# Mutating a minibinder against a bacterial putative nitroreductase

The target is a bacterial putative nitroreductase TM1586 domain-containing protein.

Target sequence: MLMDTYKAIIQKRDTRNYTDKVISDQDLNKILQAGRMAGSSTNKQPYEFIVIRSKDQRTAISACGNFMKHAINAPLLVAIAMPKEHTLFDAGRAGQNMMLAAWELGISSCPVVTHDTEGSSYVLDLPDDLLVRYVIVMGYHDHTYPVGNGRNRKPLDSITHFEKW

Starting binder: SDEEEEEYFKEVLKVLSPVYEKLDGDDKKVLIKFARMRAALLANGMKLDSFLRVFNRPFKGFSEDTQKAIVKALKKLE

A model of the two together, with the target as the first chain:
Amino acid sequence: MLMDTYKAIIQKRDTRNYTDKVISDQDLNKILQAGRMAGSSTNKQPYEFIVIRSKDQRTAISACGNFMKHAINAPLLVAIAMPKEHTLFDAGRAGQNMMLAAWELGISSCPVVTHDTEGSSYVLDLPDDLLVRYVIVMGYHDHTYPVGNGRNRKPLDSITHFEKW
Amino acid sequence: SDEEEEEYFKEVLKVLSPVYEKLDGDDKKVLIKFARMRAALLANGMKLDSFLRVFNRPFKGFSEDTQKAIVKALKKLE
């Protein structure tokens, strides 16, 4: 049974603690398809996906981001690379689609940035015109850890403004 | 930790110093980045052989003599 779209959007939470259970190639393909179908500015489709499963590659890419310690232990990473002239919003749309599709499949995720763009380009052997924009860290949640670690949402009316600030 | 990684970086730079001093400016920049990455991955327990496989392209960008000198220097940290 498919999850209701609104329910998936409201319920999805970033997680950072995963089991070592392998994400199947079939589920990976569904996740990548969700990312591929993201809209983009003028339909440029600037995003490229780099699938990372090996321990050496996960360890190396984790060293390129200040908040990527959890990525070492995740069974799957997907780097979203783009030419630098494209809006980060296109990468964000693709990444969010992947994370929601994963969520429907029972797969948890967290998006992270690689602050060391030169390092990540070396690790992934990127062409000169591409940069890693986000890495989507994915795995089955380890239920010995809580989900939604202290994340409060601001009241809707405190962030909603009509016509002006 | 960031402090542990910085300690490794100082040690990596120390052993690479003779190689660094012989390089041109552009190759010096690449070597510094290579050293920074080696230090970060030492803190995560990555062995030298694995490191060289991950960073093969920048490593192979150095001359063969420089490659040999880098390996000899980095083995001192094992």

All structures and outcomes here are computed, not measured, and real binding may differ.

## 1. p.Lys33Glu

Does the binder lose affinity with p.Lys33Glu?

Prediction: Yes, affinity is lost. In binder helix 2, Lys33 forms a salt bridge with target Asp116 and rests against Glu118 and Tyr122. Glutamate keeps that packing and hydrogen-bonds to the target's Gly119 backbone, but puts a negative charge beside Asp116. Repulsion probably outweighs the gains. The starting design remains the parent, the best so far and the basis of the next mutant.

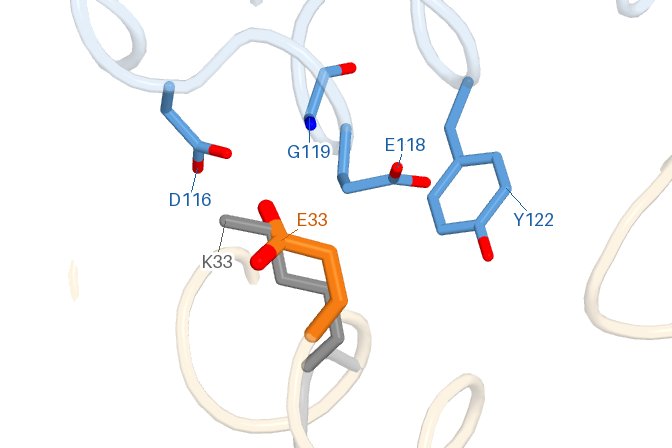
Binder p.Lys33Glu with target Asp116, Glu118, Gly119 and Tyr122, showing the old side chain in gray, the new in orange and target residues in blue. These views use one predicted model apiece and draw its polar contacts as dashes; a bond that most other predictions lack is treated as absent in the text.

## 2. p.Arg53His

Is p.Arg53His bad news for binding?

Prediction: No, the news is neutral. Arg53, in binder helix 3, only grazes target Asp56, and histidine makes no lasting contact. There seems little to lose, and the parent stays.

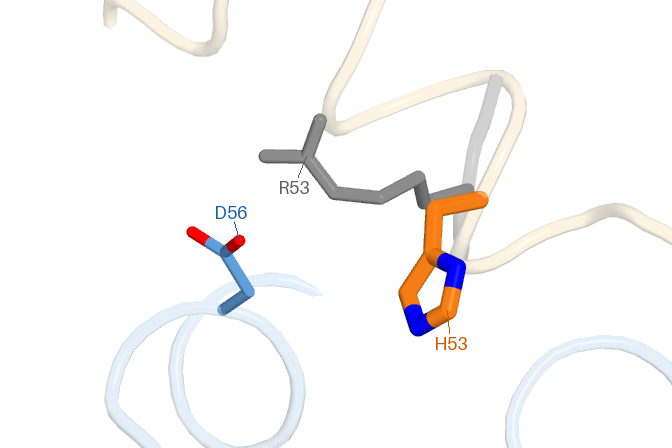
Binder p.Arg53His with target Asp56.

## 3. p.Phe55Gln

Is p.Phe55Gln likely to harm binding?

Prediction: Yes, severely. Phe55, in binder helix 3, lies against target Tyr122 and Val123. With glutamine, the model cannot place the binder reliably. A polar amide is presumably a poor substitute for a ring on this hydrophobic patch, so Phe55 stays.

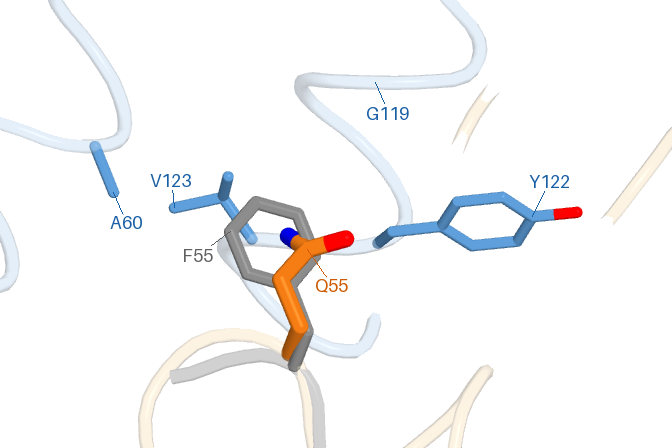
Binder p.Phe55Gln with target Ala60, Gly119, Tyr122 and Val123.

## 4. p.Asn44Phe

Does the p.Asn44Phe mutant bind more tightly or more loosely than the parent?

Prediction: Neither; it binds about as well. Asn44, in binder helix 2, touches target Thr59, while phenylalanine also reaches Ala63 and Ile72. The contacts do not explain why this added hydrophobic packing brings no benefit. Asn44 stays.

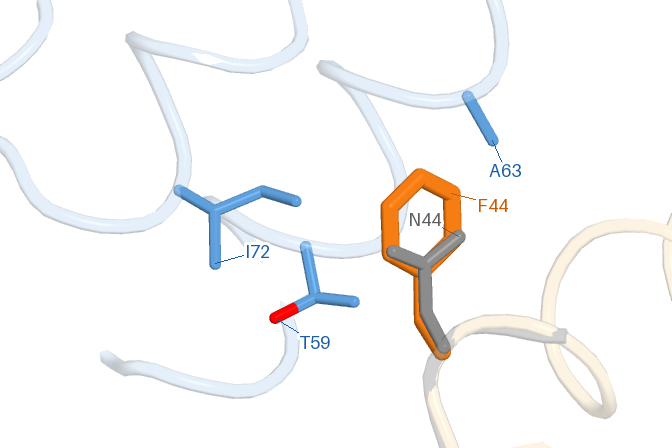
Binder p.Asn44Phe with target Thr59, Ala63 and Ile72.

## 5. p.Phe55Leu and p.Arg57Met

Does combining p.Phe55Leu and p.Arg57Met cost affinity?

Prediction: Yes, affinity falls. In binder helix 3, Leu55 still touches target Tyr122 but loses Val123. Met57 rests on target Asp125 but, being uncharged, cannot keep arginine's salt bridge. Either loss could be responsible, and neither mutation is kept.

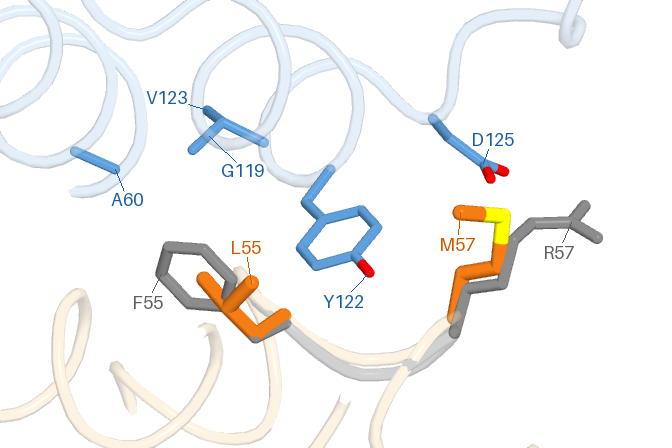
Binder p.Phe55Leu and p.Arg57Met with target Ala60, Gly119, Tyr122, Val123 and Asp125.

## 6. p.Pro58Met

Does p.Pro58Met spell trouble for binding?

Prediction: No, binding improves. Both proline and methionine at this spot in binder helix 3 lean on target Tyr122, so no new partner explains the gain. Flexible methionine may fit the ring better, or removing proline may steady the helix. This mutant becomes the parent.

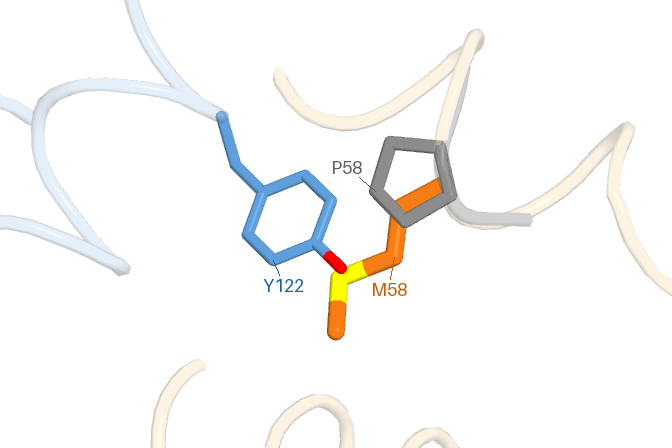
Binder p.Pro58Met with target Tyr122.

## 7. p.Asn44Phe

With Met58 in place, is p.Asn44Phe likely to be harmful?

Prediction: No, likely neutral. Binder Phe44 again extends the contact from target Thr59 to Ala63 and Ile72, suggesting that this surface accepts a ring without rewarding it. The parent is unchanged.

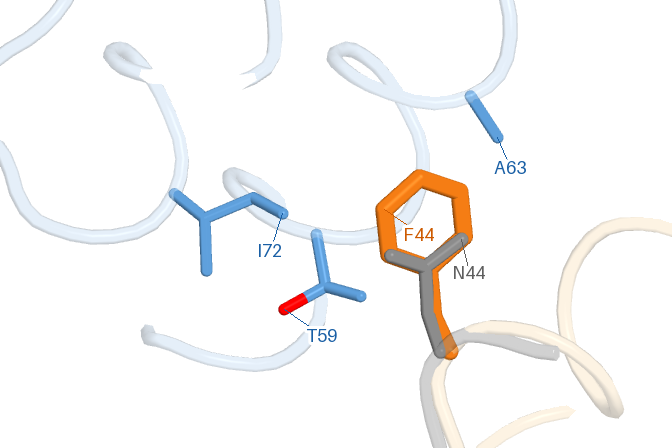
Binder p.Asn44Phe with target Thr59, Ala63 and Ile72.

## 8. p.Asn44Phe and p.Phe55Tyr

Do p.Asn44Phe and p.Phe55Tyr together tighten or loosen binding?

Prediction: They loosen it. Binder Phe44 makes the same contacts as in mutant 7, and Tyr55 keeps phenylalanine's packing against target Tyr122 and Val123. Since p.Asn44Phe alone is neutral, suspicion falls on tyrosine's hydroxyl, which may be costly to bury, although the contacts show no fault. Neither mutation is kept.

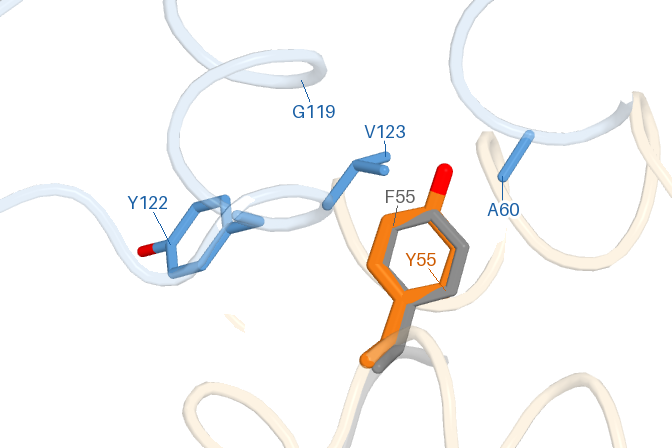
Binder p.Phe55Tyr with target Ala60, Gly119, Tyr122 and Val123.

## 9. p.Met37Tyr and p.Phe55Tyr

Does a mutant carrying p.Met37Tyr and p.Phe55Tyr lose affinity?

Prediction: No, it gains affinity. Met37, in binder helix 2, simply touches target Gly119. Tyr37 packs against both Asp116 and Gly119, hydrogen-bonding to the former and to the latter's backbone. Binder Tyr55 keeps phenylalanine's partners.

Elsewhere, binder Lys33 moves its salt bridge from target Asp116 to Glu118, and binder Arg57 gains hydrogen bonds to target Ser121. This polar network may explain the gain, though this mutant alone cannot divide the credit. Both tyrosines join Met58 in the new parent.

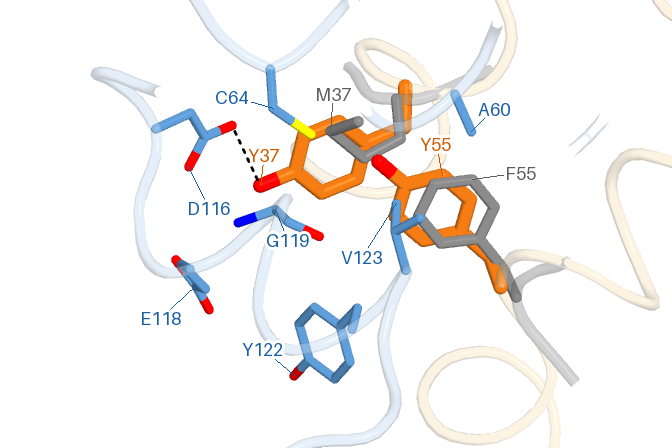
Binder p.Met37Tyr and p.Phe55Tyr with target Ala60, Cys64, Asp116, Glu118, Gly119, Tyr122 and Val123.

## 10. p.Lys33Asn

Is p.Lys33Asn bad news for the interaction?

Prediction: Yes, binding suffers. Short, neutral asparagine hardly reaches target Glu118, so the salt bridge disappears, and binder Arg57 loses a hydrogen bond to target Ser121. Together with mutant 1, this suggests that the acidic patch favors a positive charge. Lys33 stays.

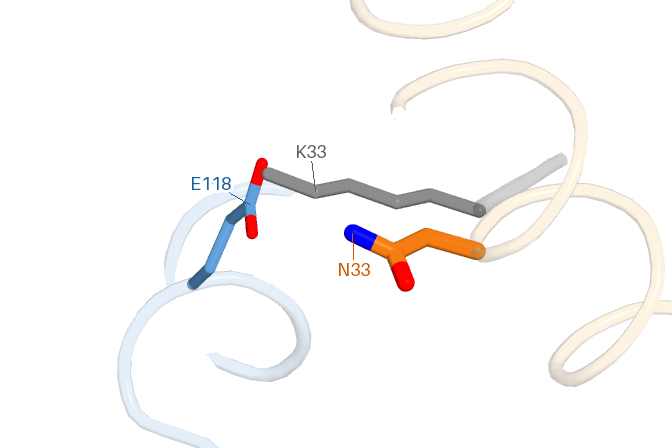
Binder p.Lys33Asn with target Glu118.

## 11. p.Tyr55Gln

Is p.Tyr55Gln likely to damage binding?

Prediction: Yes, the damage is large. Binder Tyr55 covers target Tyr122 and Val123, whereas glutamine again leaves no trustworthy model of the complex. The ring shared by phenylalanine and tyrosine appears to be what matters. The parent stays.

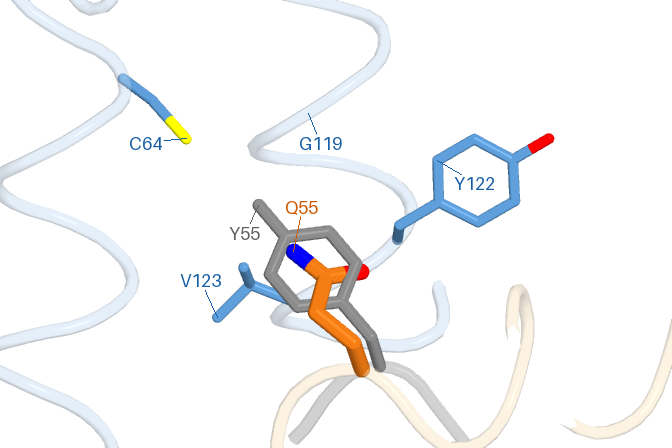
Binder p.Tyr55Gln with target Cys64, Gly119, Tyr122 and Val123.

## 12. p.Val30Lys

Does p.Val30Lys make the binder hold more tightly or more loosely?

Prediction: Neither; it holds about equally well. At this position in binder helix 2, neither valine nor lysine keeps steady contact with the target. Positive charge presumably helps only when it reaches a partner. Val30 stays.

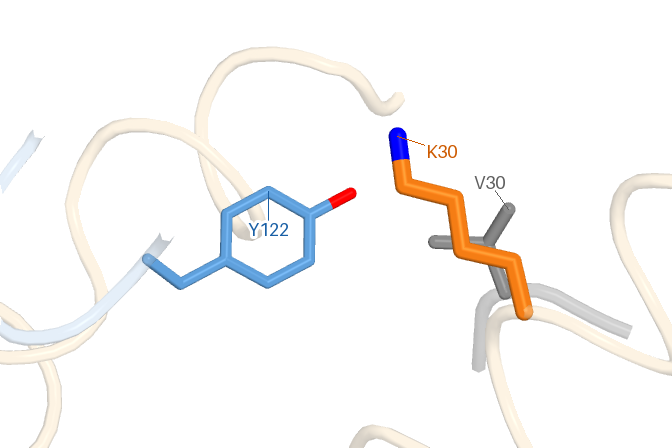
Binder p.Val30Lys with target Tyr122.

## 13. p.Tyr37Met

Does the reversion p.Tyr37Met lose affinity?

Prediction: Yes, a great deal. Methionine only brushes target Cys64 and Asp116, and tyrosine's hydrogen bonds vanish. Binder Lys33 swings back to target Asp116, and binder Arg57 lets go of target Ser121. Because Tyr55 is still present, this points to Tyr37 as the source of mutant 9's gain. Tyr37 is retained.

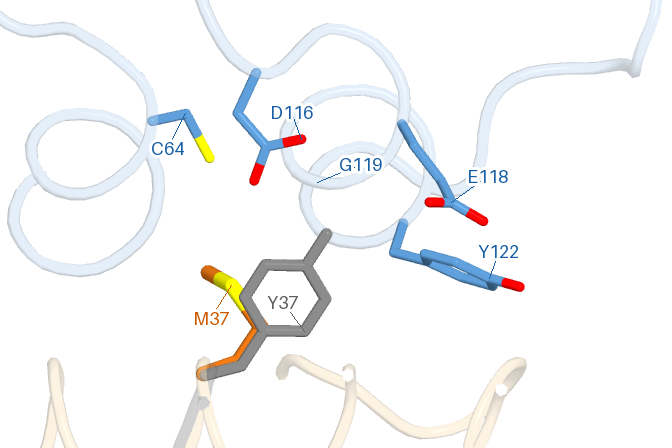
Binder p.Tyr37Met with target Cys64, Asp116, Glu118, Gly119 and Tyr122.

## 14. p.Tyr37His

Would p.Tyr37His be bad news for binding?

Prediction: Yes, binding weakens, though less than with methionine. Histidine offers a polar ring but only skims target Asp116 and Gly119, making neither of tyrosine's hydrogen bonds. It is probably too short, and the parent keeps Tyr37.

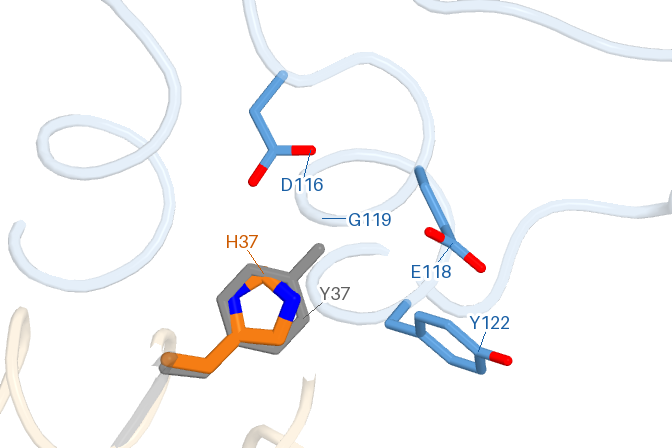
Binder p.Tyr37His with target Asp116, Glu118, Gly119 and Tyr122.

## 15. p.Lys33Asn and p.Asn44Phe

Are p.Lys33Asn and p.Asn44Phe likely to be harmful together?

Prediction: Yes, likely harmful. Binder Asn33 again gives up the salt bridge to target Glu118, while binder Phe44 touches target Ile72 as well as Thr59. The outcome resembles p.Lys33Asn alone, so distant packing apparently cannot repay the lost charge pair. Neither mutation is kept.

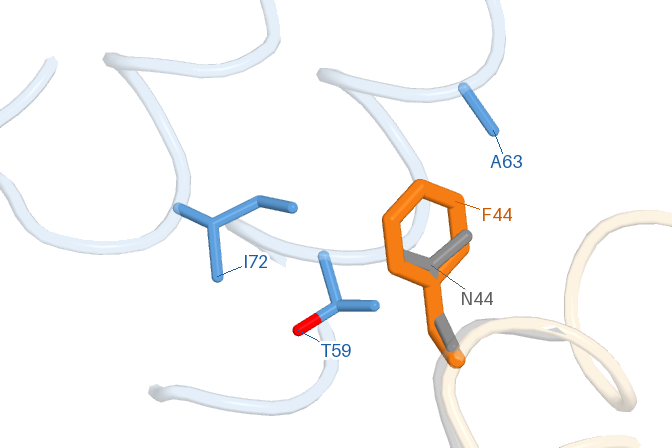
Binder p.Asn44Phe with target Thr59, Ala63 and Ile72.

## 16. p.Lys33Asn and p.Ala40Arg

With p.Lys33Asn and p.Ala40Arg, is binding tighter or looser than the parent's?

Prediction: Far looser, with no dependable bound arrangement. In the parent's helix 2, Lys33 pairs with target Glu118 and Ala40 just grazes target Ala63. Since p.Lys33Asn alone does less damage, bulky, charged arginine probably adds a problem, perhaps crowding, though it is never tested alone. The parent stays.

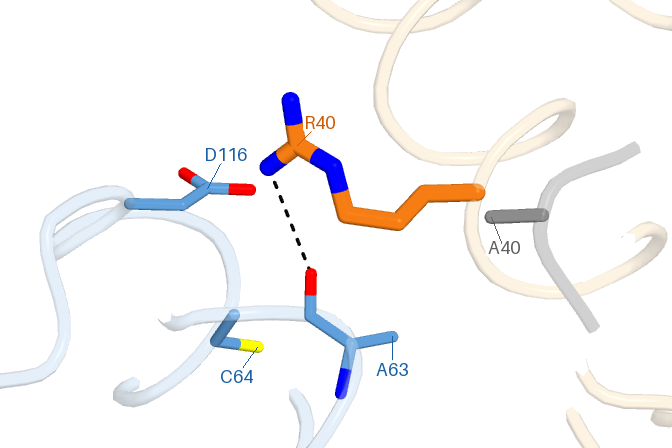
Binder p.Ala40Arg with target Ala63, Cys64 and Asp116.

## 17. p.Arg57Gln

Does the p.Arg57Gln mutant lose affinity?

Prediction: Yes, heavily. Binder Arg57 forms a salt bridge with target Asp125, lies against Tyr122, and hydrogen-bonds to Ser121 and the backbones of Ser121 and Leu126. With glutamine, the binder's placement becomes uncertain. A shorter, neutral side chain presumably cannot serve all these partners, so Arg57 stays.

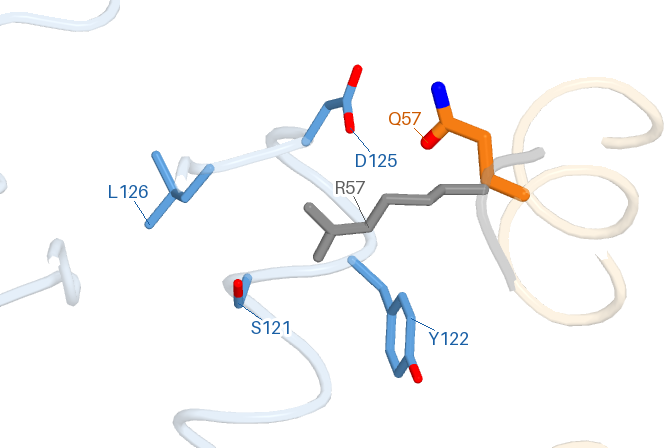
Binder p.Arg57Gln, overlaid on the parent's pose, with target Ser121, Tyr122, Asp125 and Leu126.

## What the target wants from a binder

The best design is mutant 9, carrying p.Met37Tyr, p.Phe55Tyr and p.Pro58Met. Its interface is modelled with confidence, and it is predicted to bind far better than the starting design.

Final binder: SDEEEEEYFKEVLKVLSPVYEKLDGDDKKVLIKFARYRAALLANGMKLDSFLRVYNRMFKGFSEDTQKAIVKALKKLE

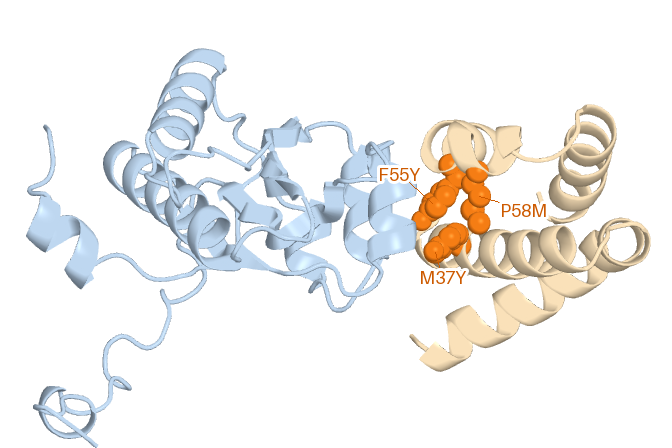
The final complex, with the target pale blue, the binder pale orange and side chains that differ from the start as orange spheres.

The predictions favor long, positive side chains facing the target's acids: binder Lys33 for Glu118 and binder Arg57 for Asp125. They favor tyrosine at binder position 37, reaching target Asp116 and the Gly119 backbone. Over target Tyr122 and Val123, they favor an aromatic ring at binder position 55, with no evidence that tyrosine beats phenylalanine, and nearby, methionine over proline at 58.

Binder Leu41, Met46, Ser50 and Val54 also contact the target, around Asp56, Thr59, Ala60 and Val123, but their preferences are untested. The substitutions tried at binder positions 30, 44 and 53 make little predicted difference.

The predictions argue against removing or reversing the charge at binder position 33, methionine or histidine at 37, glutamine at 55 or 57 and, more tentatively, a bulky, charged residue at 40.